# Mutating a nanobody against a bacterial acylphosphatase

The target was an acylphosphatase from the candidate phyla of Bacteria, a member of a family of small enzymes that hydrolyze acyl phosphates. The site spanned a loop and the helix that follows it, together with the final strand and tail of the chain.

Target sequence: MKRITLVITGLVQGVNFRWRAQEEAEKLGLAGYVRNMPDGTVELVAEGAEDQLNALKEWCCRGPRHANVDRCEEKWVRIDEKSFDSFDIRY

Starting nanobody (VHH): QVQLQESGGGTVQPGGSLKLSCSAAPERTFRILDLGWFRQAPGQEREFVAGISWKNGRAYYADSVKGRFTISRDNAMNAVYLQMNSVKAEDTAVYYCAAIALNLDPDYPTDNDYWGQGTQVTVSS

Backbone model:
Amino acid sequence: MKRITLVITGLVQGVNFRWRAQEEAEKLGLAGYVRNMPDGTVELVAEGAEDQLNALKEWCCRGPRHANVDRCEEKWVRIDEKSFDSFDIRY
Amino acid sequence: QVQLQESGGGTVQPGGSLKLSCSAAPERTFRILDLGWFRQAPGQEREFVAGISWKNGRAYYADSVKGRFTISRDNAMNAVYLQMNSVKAEDTAVYYCAAIALNLDPDYPTDNDYWGQGTQVTVSS
């Protein structure tokens, strides 16, 4: 089981990114959160199977219809136990 | 647009309790995703206090208030509450209600943060 952290840079806030990311993560059976950062980026953390995490990453790095993703930074950590039981939009 | 109105601020002694209220009035095309509370003391950045997911009712808190503050909601009244117990001098701040809301405009769906005007909480002996 792994955790991915994504930091997505570009025209990514105010473009429905958080809600669409929640939808996608729930379809993939992933738990975690997504939030808008004060510096204009979107941070996403997800936990689950590596194949599903890669699918979520690929979606996030493309972004929803009205977004423009300039950079998508990823960080992976192997984990023994889940920290989340749902995928939530946070502050 | 989503209009937010706070109430319940005032002066309270250290160790006392206070309950803040916020009512949300979203326009027809808006859906609330999360309601919460932030605060700002003079000379400080605005900081997160507590939030509650509108989808599943899950509450979450800043470490500085965990165990002392409780956020709750009333879906029928579109309201969120912050029960502040065991208050400390460092809790003195303007408290802002905040919303994360989705505009359901099919041409330009957006998700934005909305803020109230704030209510002053003063902890003084």

Nothing was measured in a lab: every structure and outcome here came from computer prediction. Numbering runs sequentially along each chain, not by an antibody scheme. Target residues are labelled as such, and all others belong to the nanobody.

In the starting model, CDR3 lay against the target's G14 to W19 stretch, while CDR2 reached target E26, D85, D88 and R90. The target's last residue, Y91, sat among residues from the framework and all three CDRs. A script chose the mutations, and each mutant was built on and compared with the best design so far, called the baseline.

## 1. R58F

Set against the baseline, the R58F mutant was predicted to be a roughly equivalent binder. In CDR2, R58 had formed a salt bridge with target D85, whereas the phenylalanine rested against target R90.

The surroundings shifted too. S53 and N56 gained hydrogen bonds to target D88 and S86, respectively, and L33 reached target I89. Meanwhile, D34 lost its backbone hydrogen bond to target Y91, and Y60 lost contact with that residue. The gains and losses may have cancelled out, and the starting design remained the baseline.

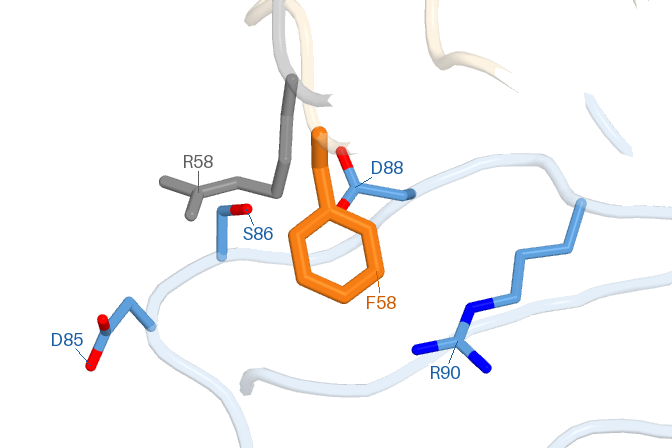
R58F near target D85, S86, D88 and R90, with the old side chain in gray, the new one in orange and target residues in blue. The close-ups each come from a single predicted structure, whose polar contacts are dashed; some don't hold up in repeat predictions, and the text doesn't count them.

## 2. Y60R

According to the model, Y60R likely enhanced binding, and it became the new baseline. The CDR2 tyrosine had lain against target R90 and Y91. The arginine put its positive charge close to target R90, which would ordinarily be a liability.

I100 gained contact with target R90, but F48 left target Y91, N56 lost its hydrogen bond to target D88, and R58 lost its salt bridge with target D85. These contacts did not readily explain the improvement.

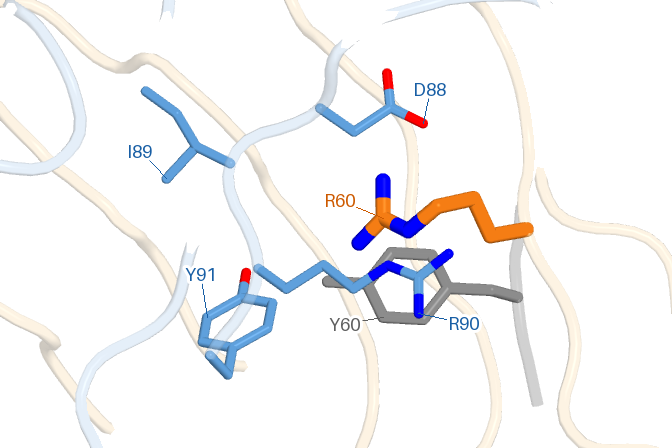
Y60R beside target D88, I89, R90 and Y91.

## 3. A59T

For A59T, predicted binding moved neither up nor down to any real extent. Neither alanine nor threonine made a lasting contact with the target from this CDR2 position. The slightly larger, more polar side chain apparently had nothing on the target to engage or disturb, and the mutation was not kept.

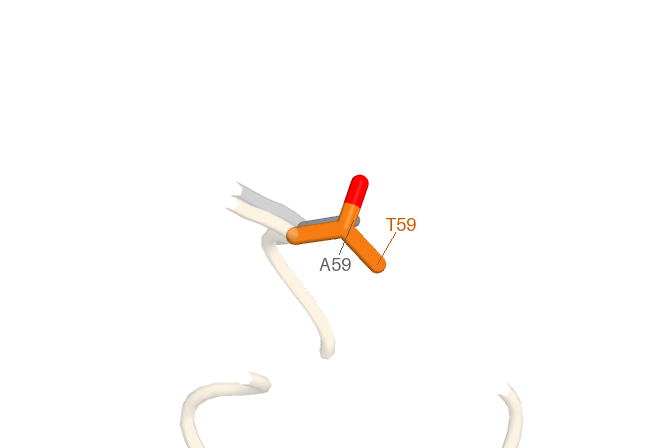
A59T, with no target residue close enough to be drawn.

## 4. I100W

Once I100W was made, the predicted interaction was severely undermined. I100 in CDR3 had nestled against target I89, R90 and Y91, and with tryptophan there the model could not place the nanobody reliably. A compact branched side chain seemed to suit this spot, where a broad, rigid indole was probably too large. Isoleucine stayed.

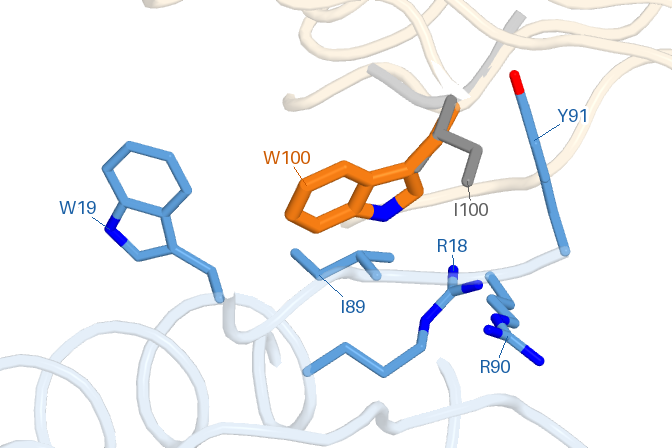
I100W among target R18, W19, I89, R90 and Y91.

## 5. L102N

The L102N mutant came out as a much stronger predicted binder than the baseline. In CDR3, L102 had leaned on target W19. The asparagine instead lay against target N16 and hydrogen-bonded to it, while R31 in CDR1 picked up a contact with target W19.

An amide can both donate and accept hydrogen bonds, making it a natural partner for another asparagine. The design plausibly benefited from adding that polar contact while keeping the tryptophan covered. The baseline became Y60R + L102N.

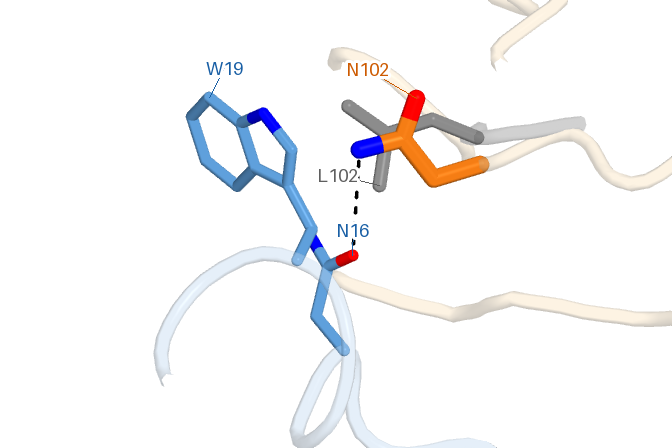
L102N next to target N16 and W19.

## 6. N102Y

The model indicated that N102Y likely diminished binding a great deal. The asparagine's hydrogen bond and close fit with target N16 disappeared, and the tyrosine lay against target W19, as leucine had. R31 lost its contact with that tryptophan, R60 was no longer close to target R90, and L33 gained contact with target I89.

Both leucine and tyrosine had now gone to the tryptophan and fared much worse than asparagine. That suggested this position was better spent on a small polar partner for target N16, and N102 was retained.

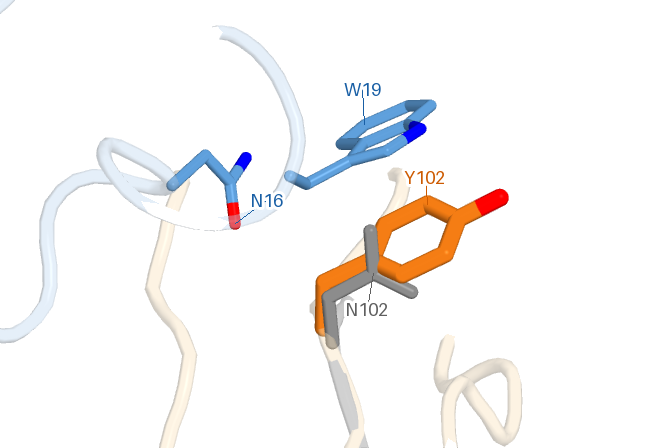
N102Y shown with target N16 and W19.

## 7. R60T

With R60T, the direction of predicted binding was sharply downward. The arginine had sat near target R90, while the threonine only grazed target D88. Removing a like-charge pairing might have been expected to help, but the short side chain probably could not reach far enough to contribute. Length alone was not the explanation, since the large tyrosine had also trailed arginine. R60 stayed.

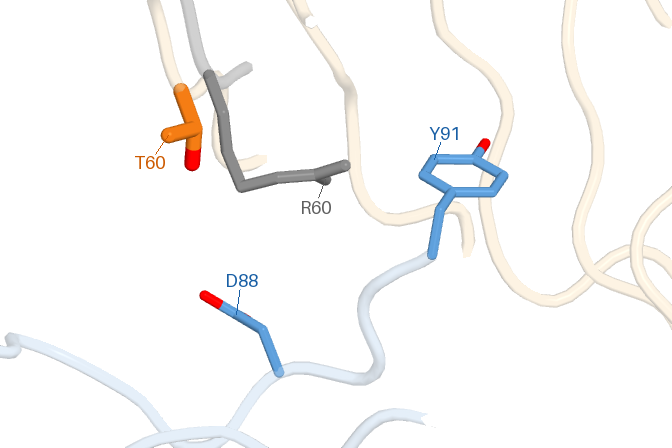
R60T with target D88 and Y91.

## 8. T110Y

After T110Y, the modelled interaction was preserved at about the baseline level. T110 in CDR3 had only brushed target G14 and N16, and the tyrosine made similarly faint contact with target G14. This seemed to be an edge position, with room for a ring but little to gain from one. The mutation was not carried forward.

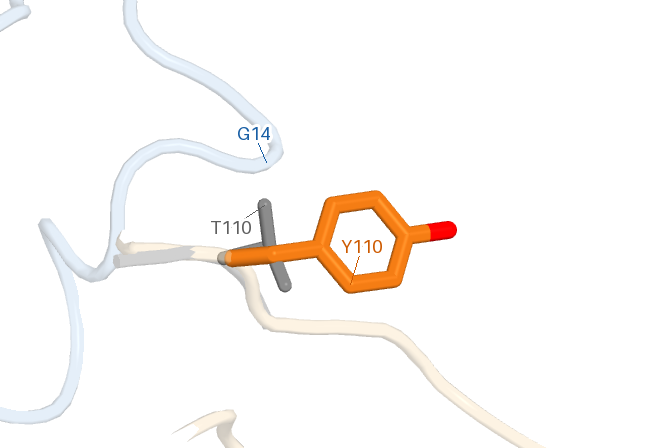
T110Y near target G14.

## 9. A99R

Compared with the baseline, the A99R mutant was predicted to be a far weaker binder. A99 in CDR3 had made only slight contact with target Y91, yet the arginine mutant yielded no dependable arrangement of the complex.

The position lies between A98 and I100, both of which had contacted that tyrosine. A long, charged side chain may have crowded the area or distorted the base of the loop. Alanine was retained.

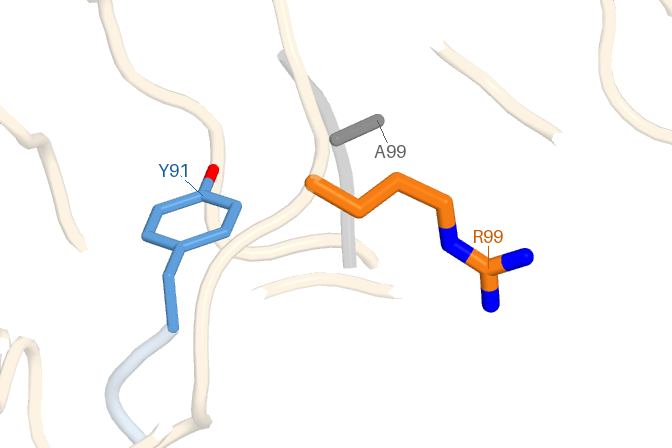
A99R near target Y91, with the mutant laid onto the earlier design's pose.

## 10. D111L

Going by the model, D111L likely caused a large loss of binding and was discarded. D111 in CDR3 had hydrogen-bonded to the backbone of target G14, V15 and N16, fitted against target G14 and N16, and formed a salt bridge with target R18. Leucine made only packing contacts, with target N16, R18 and W19, and N102 lost its snug fit against target N16.

A loop presenting backbone NH groups beside an arginine is a classic site for an anion. Leucine is close to aspartate in size, so the missing charge and hydrogen bonds were the likely problem.

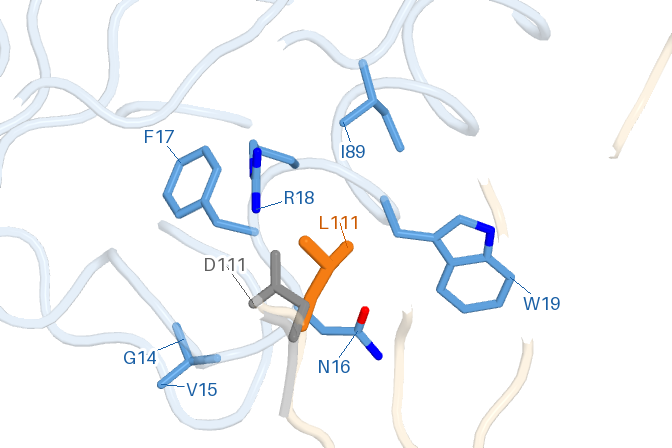
D111L against the target stretch from G14 to W19, with target I89 also drawn.

## 11. R31I

The computed effect of R31I on binding was a steep drop. R31 in CDR1 had rested against target W19, which the isoleucine hardly reached. N102 gained contact with that tryptophan, and the backbone of P106 formed a hydrogen bond to target H66, but these evidently did not compensate.

Arginine can lay its long chain and flat, charged tip along an aromatic ring. A shorter, branched side chain probably could not do the same job, despite being more hydrophobic. R31 stayed.

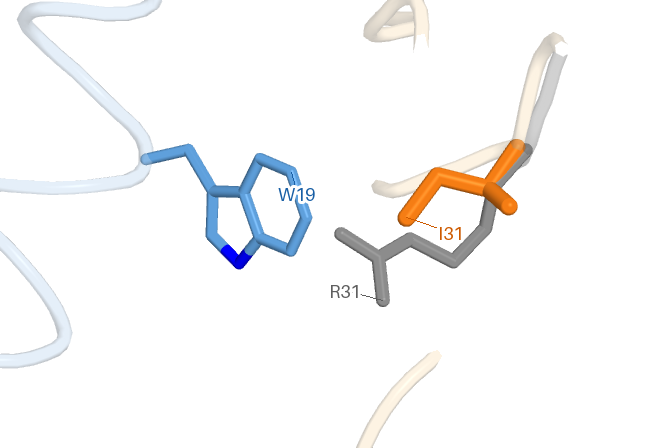
R31I beside target W19.

## 12. G36P

With G36P in place, the predicted interaction was badly weakened. G36, at the end of CDR1, had lightly touched target Y91, and the proline mutant could not be positioned on the target with confidence. Proline adds bulk, restricts the backbone and removes its NH group, any of which could have upset the nanobody's strand or the space around the tyrosine. Glycine was kept.

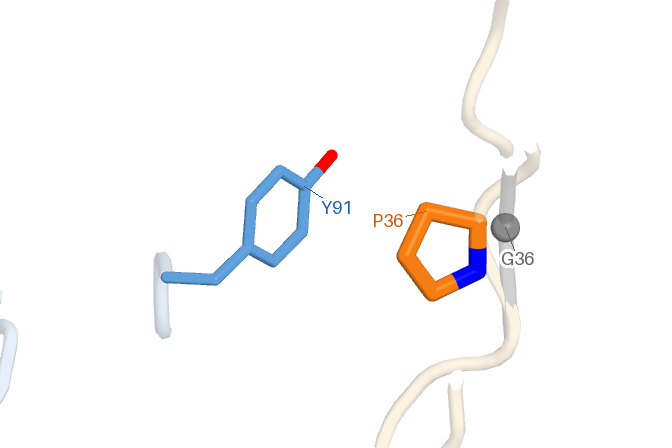
G36P next to target Y91.

## 13. D111Y

The D111Y mutant was expected to bind far more weakly than the baseline and was dropped. No trustworthy complex emerged to compare with the aspartate's bonds to the target's G14 to N16 backbone and to target R18. Tyrosine can hydrogen-bond, but its neutral hydroxyl sits at the end of a bulky ring, probably a poor substitute for a short carboxylate.

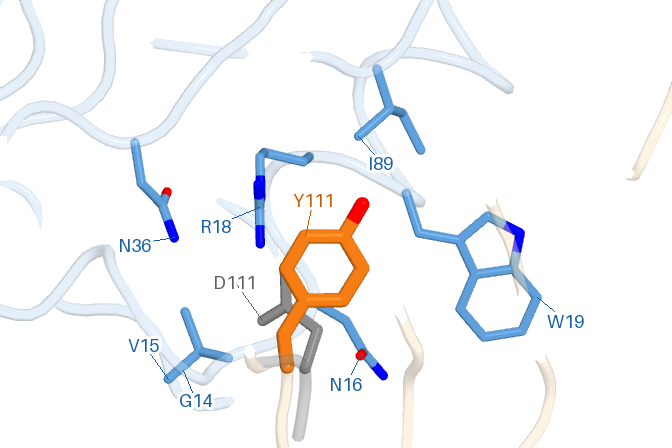
D111Y with target G14, V15, N16, R18 and W19 among the residues drawn.

## 14. N103D

From what the model showed, N103D likely had little effect on binding. Asparagine and aspartate both just skimmed target N16 from this CDR3 position. Unlike its neighbor N102, the residue seemed too peripheral for a new negative charge to matter. The baseline did not change.

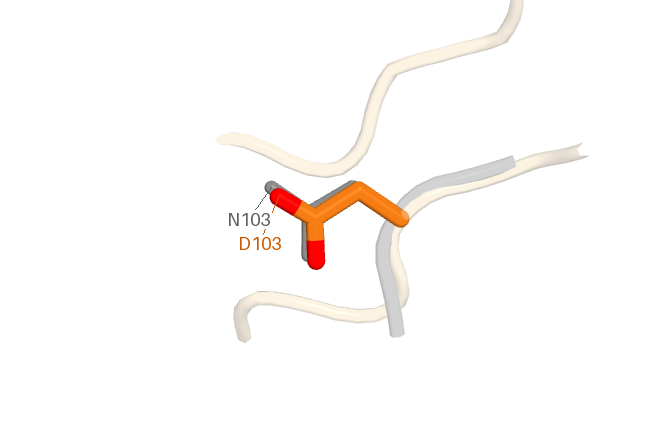
N103D, with no target residue near enough to appear.

## 15. R60Y

R60Y, which restored the original tyrosine in a design now carrying N102, sent predicted binding strongly downward. Where arginine had sat near target R90, tyrosine again lay against target R90 and Y91. F48 regained contact with target Y91 and L33 reached target I89, while I100 lost contact with target R90.

Arginine had thus beaten tyrosine in two backgrounds, and it was retained. In both comparisons, I100 touched target R90 only in the arginine version. That hinted at an indirect effect on how the target's tail was seated, though it did not establish a cause.

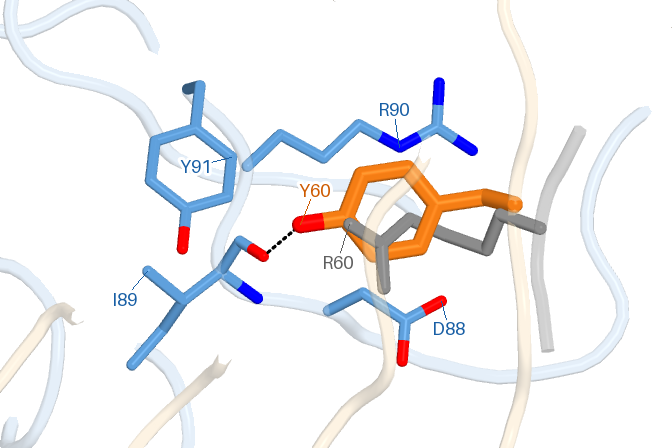
R60Y alongside target D88, I89, R90 and Y91.

## 16. D111I

Once D111I was introduced, the computed interaction was greatly undermined, and the model found no convincing placement for the nanobody. Isoleucine could supply neither the aspartate's hydrogen bonds to the target loop nor its salt bridge with target R18. Leucine, tyrosine and isoleucine differ in shape but all lack the carboxylate, which pointed to that group as the important feature. D111 stayed.

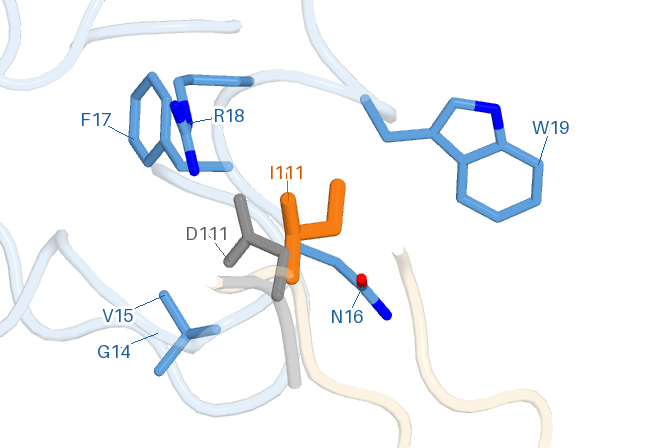
D111I facing target G14, V15, N16, F17, R18 and W19.

## 17. P109S

Set beside the baseline, the P109S mutant was a comparable binder in the prediction. P109 in CDR3 had lain against target N16 and H66. Serine traded those contacts for a hydrogen bond to target N16, and the T110 backbone also bonded to that residue, while R31 lost contact with target W19. The new polar contacts may simply have offset the lost packing, and proline was kept.

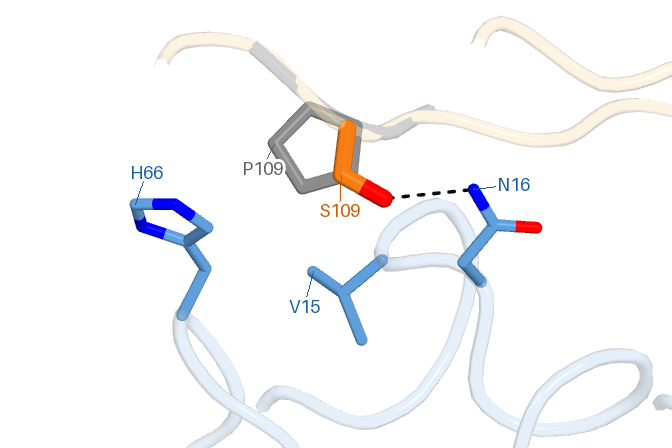
P109S near target V15, N16 and H66.

## 18. G51D

The model suggested that G51D likely improved binding, and it joined the baseline. G51 in CDR2 had made no consistent target contact. The aspartate reached target Y91, and R60 now settled against target R90, still with like charges close together.

The added side chain may have filled space beside the tyrosine. Its negative charge could also have eased repulsion between the arginines, although no salt bridge from D51 to the target appeared.

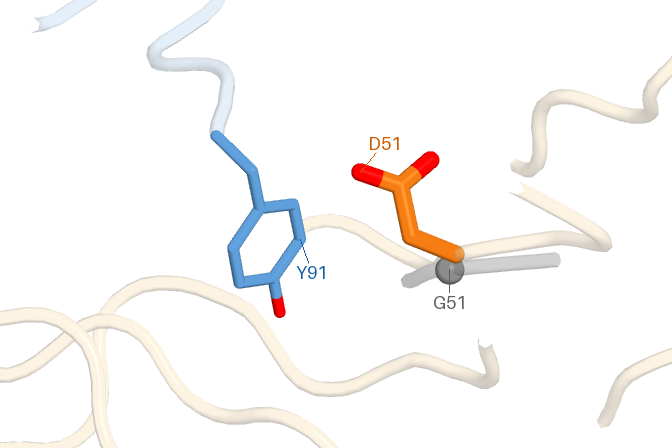
G51D beside target Y91.

## 19. D34E

For D34E, predicted binding fell markedly, and the mutation was not kept. D34 in CDR1 had both touched and hydrogen-bonded to target Y91. Glutamate kept the contact but lost the bond.

I100 lost contact with target R90 and D113 with target Y91, while L33, R58 and I100 gained contacts with target I89, D85 and R18, respectively. Since the charge was unchanged, the extra methylene probably misplaced the carboxylate and disturbed the fit around the target's tail.

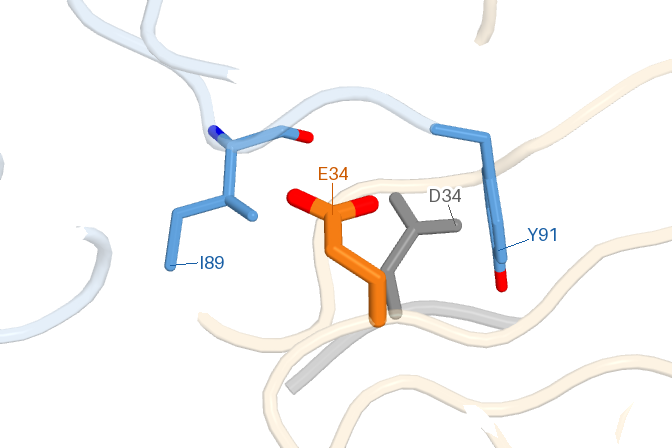
D34E with target I89 and Y91.

## The resulting design

The best design overall was G51D + Y60R + L102N. It was predicted to bind far better than the starting nanobody, and its interface was modelled with confidence.

Final sequence: QVQLQESGGGTVQPGGSLKLSCSAAPERTFRILDLGWFRQAPGQEREFVADISWKNGRARYADSVKGRFTISRDNAMNAVYLQMNSVKAEDTAVYYCAAIANNLDPDYPTDNDYWGQGTQVTVSS

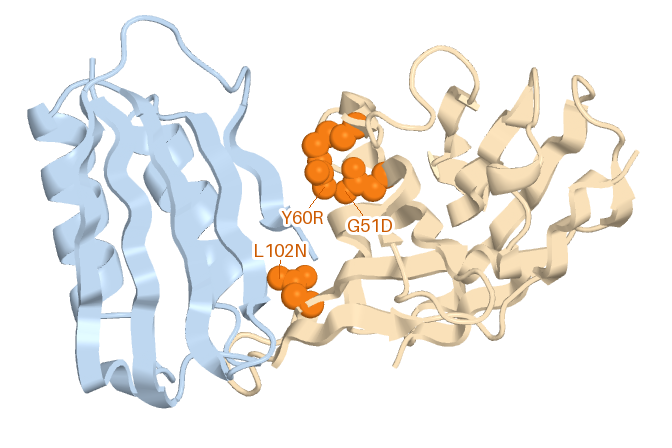
The whole final complex, with the target in pale blue, the nanobody in pale orange and the side chains that differ from the start as orange spheres.

## What this target wants from a binder

At the target's G14 to R18 stretch, the predictions favored precise polar chemistry. That meant aspartate at 111, bonding to the loop backbone and target R18, and asparagine at 102, pairing with target N16. Target W19 was best served by the long arginine at 31, with L33 alongside.

Around target Y91, they favored a close fit: the short aspartate at 34, an added aspartate at 51, isoleucine at 100, and small residues at 36 and 99. Arginine was preferred at 60 despite its proximity to target R90, for reasons the contacts left unclear. F38 and A98 also touched target Y91, and K55 and D113 formed salt bridges with target E26 and R18, but none of these was tested by mutation.

Positions 58, 59, 103, 109 and 110 each tolerated the one substitution tried, without a clear gain. The predictions argued against hydrophobic or aromatic residues at 102 and 111, isoleucine at 31, threonine or tyrosine at 60, proline at 36, and longer or bulkier side chains at 34, 99 and 100.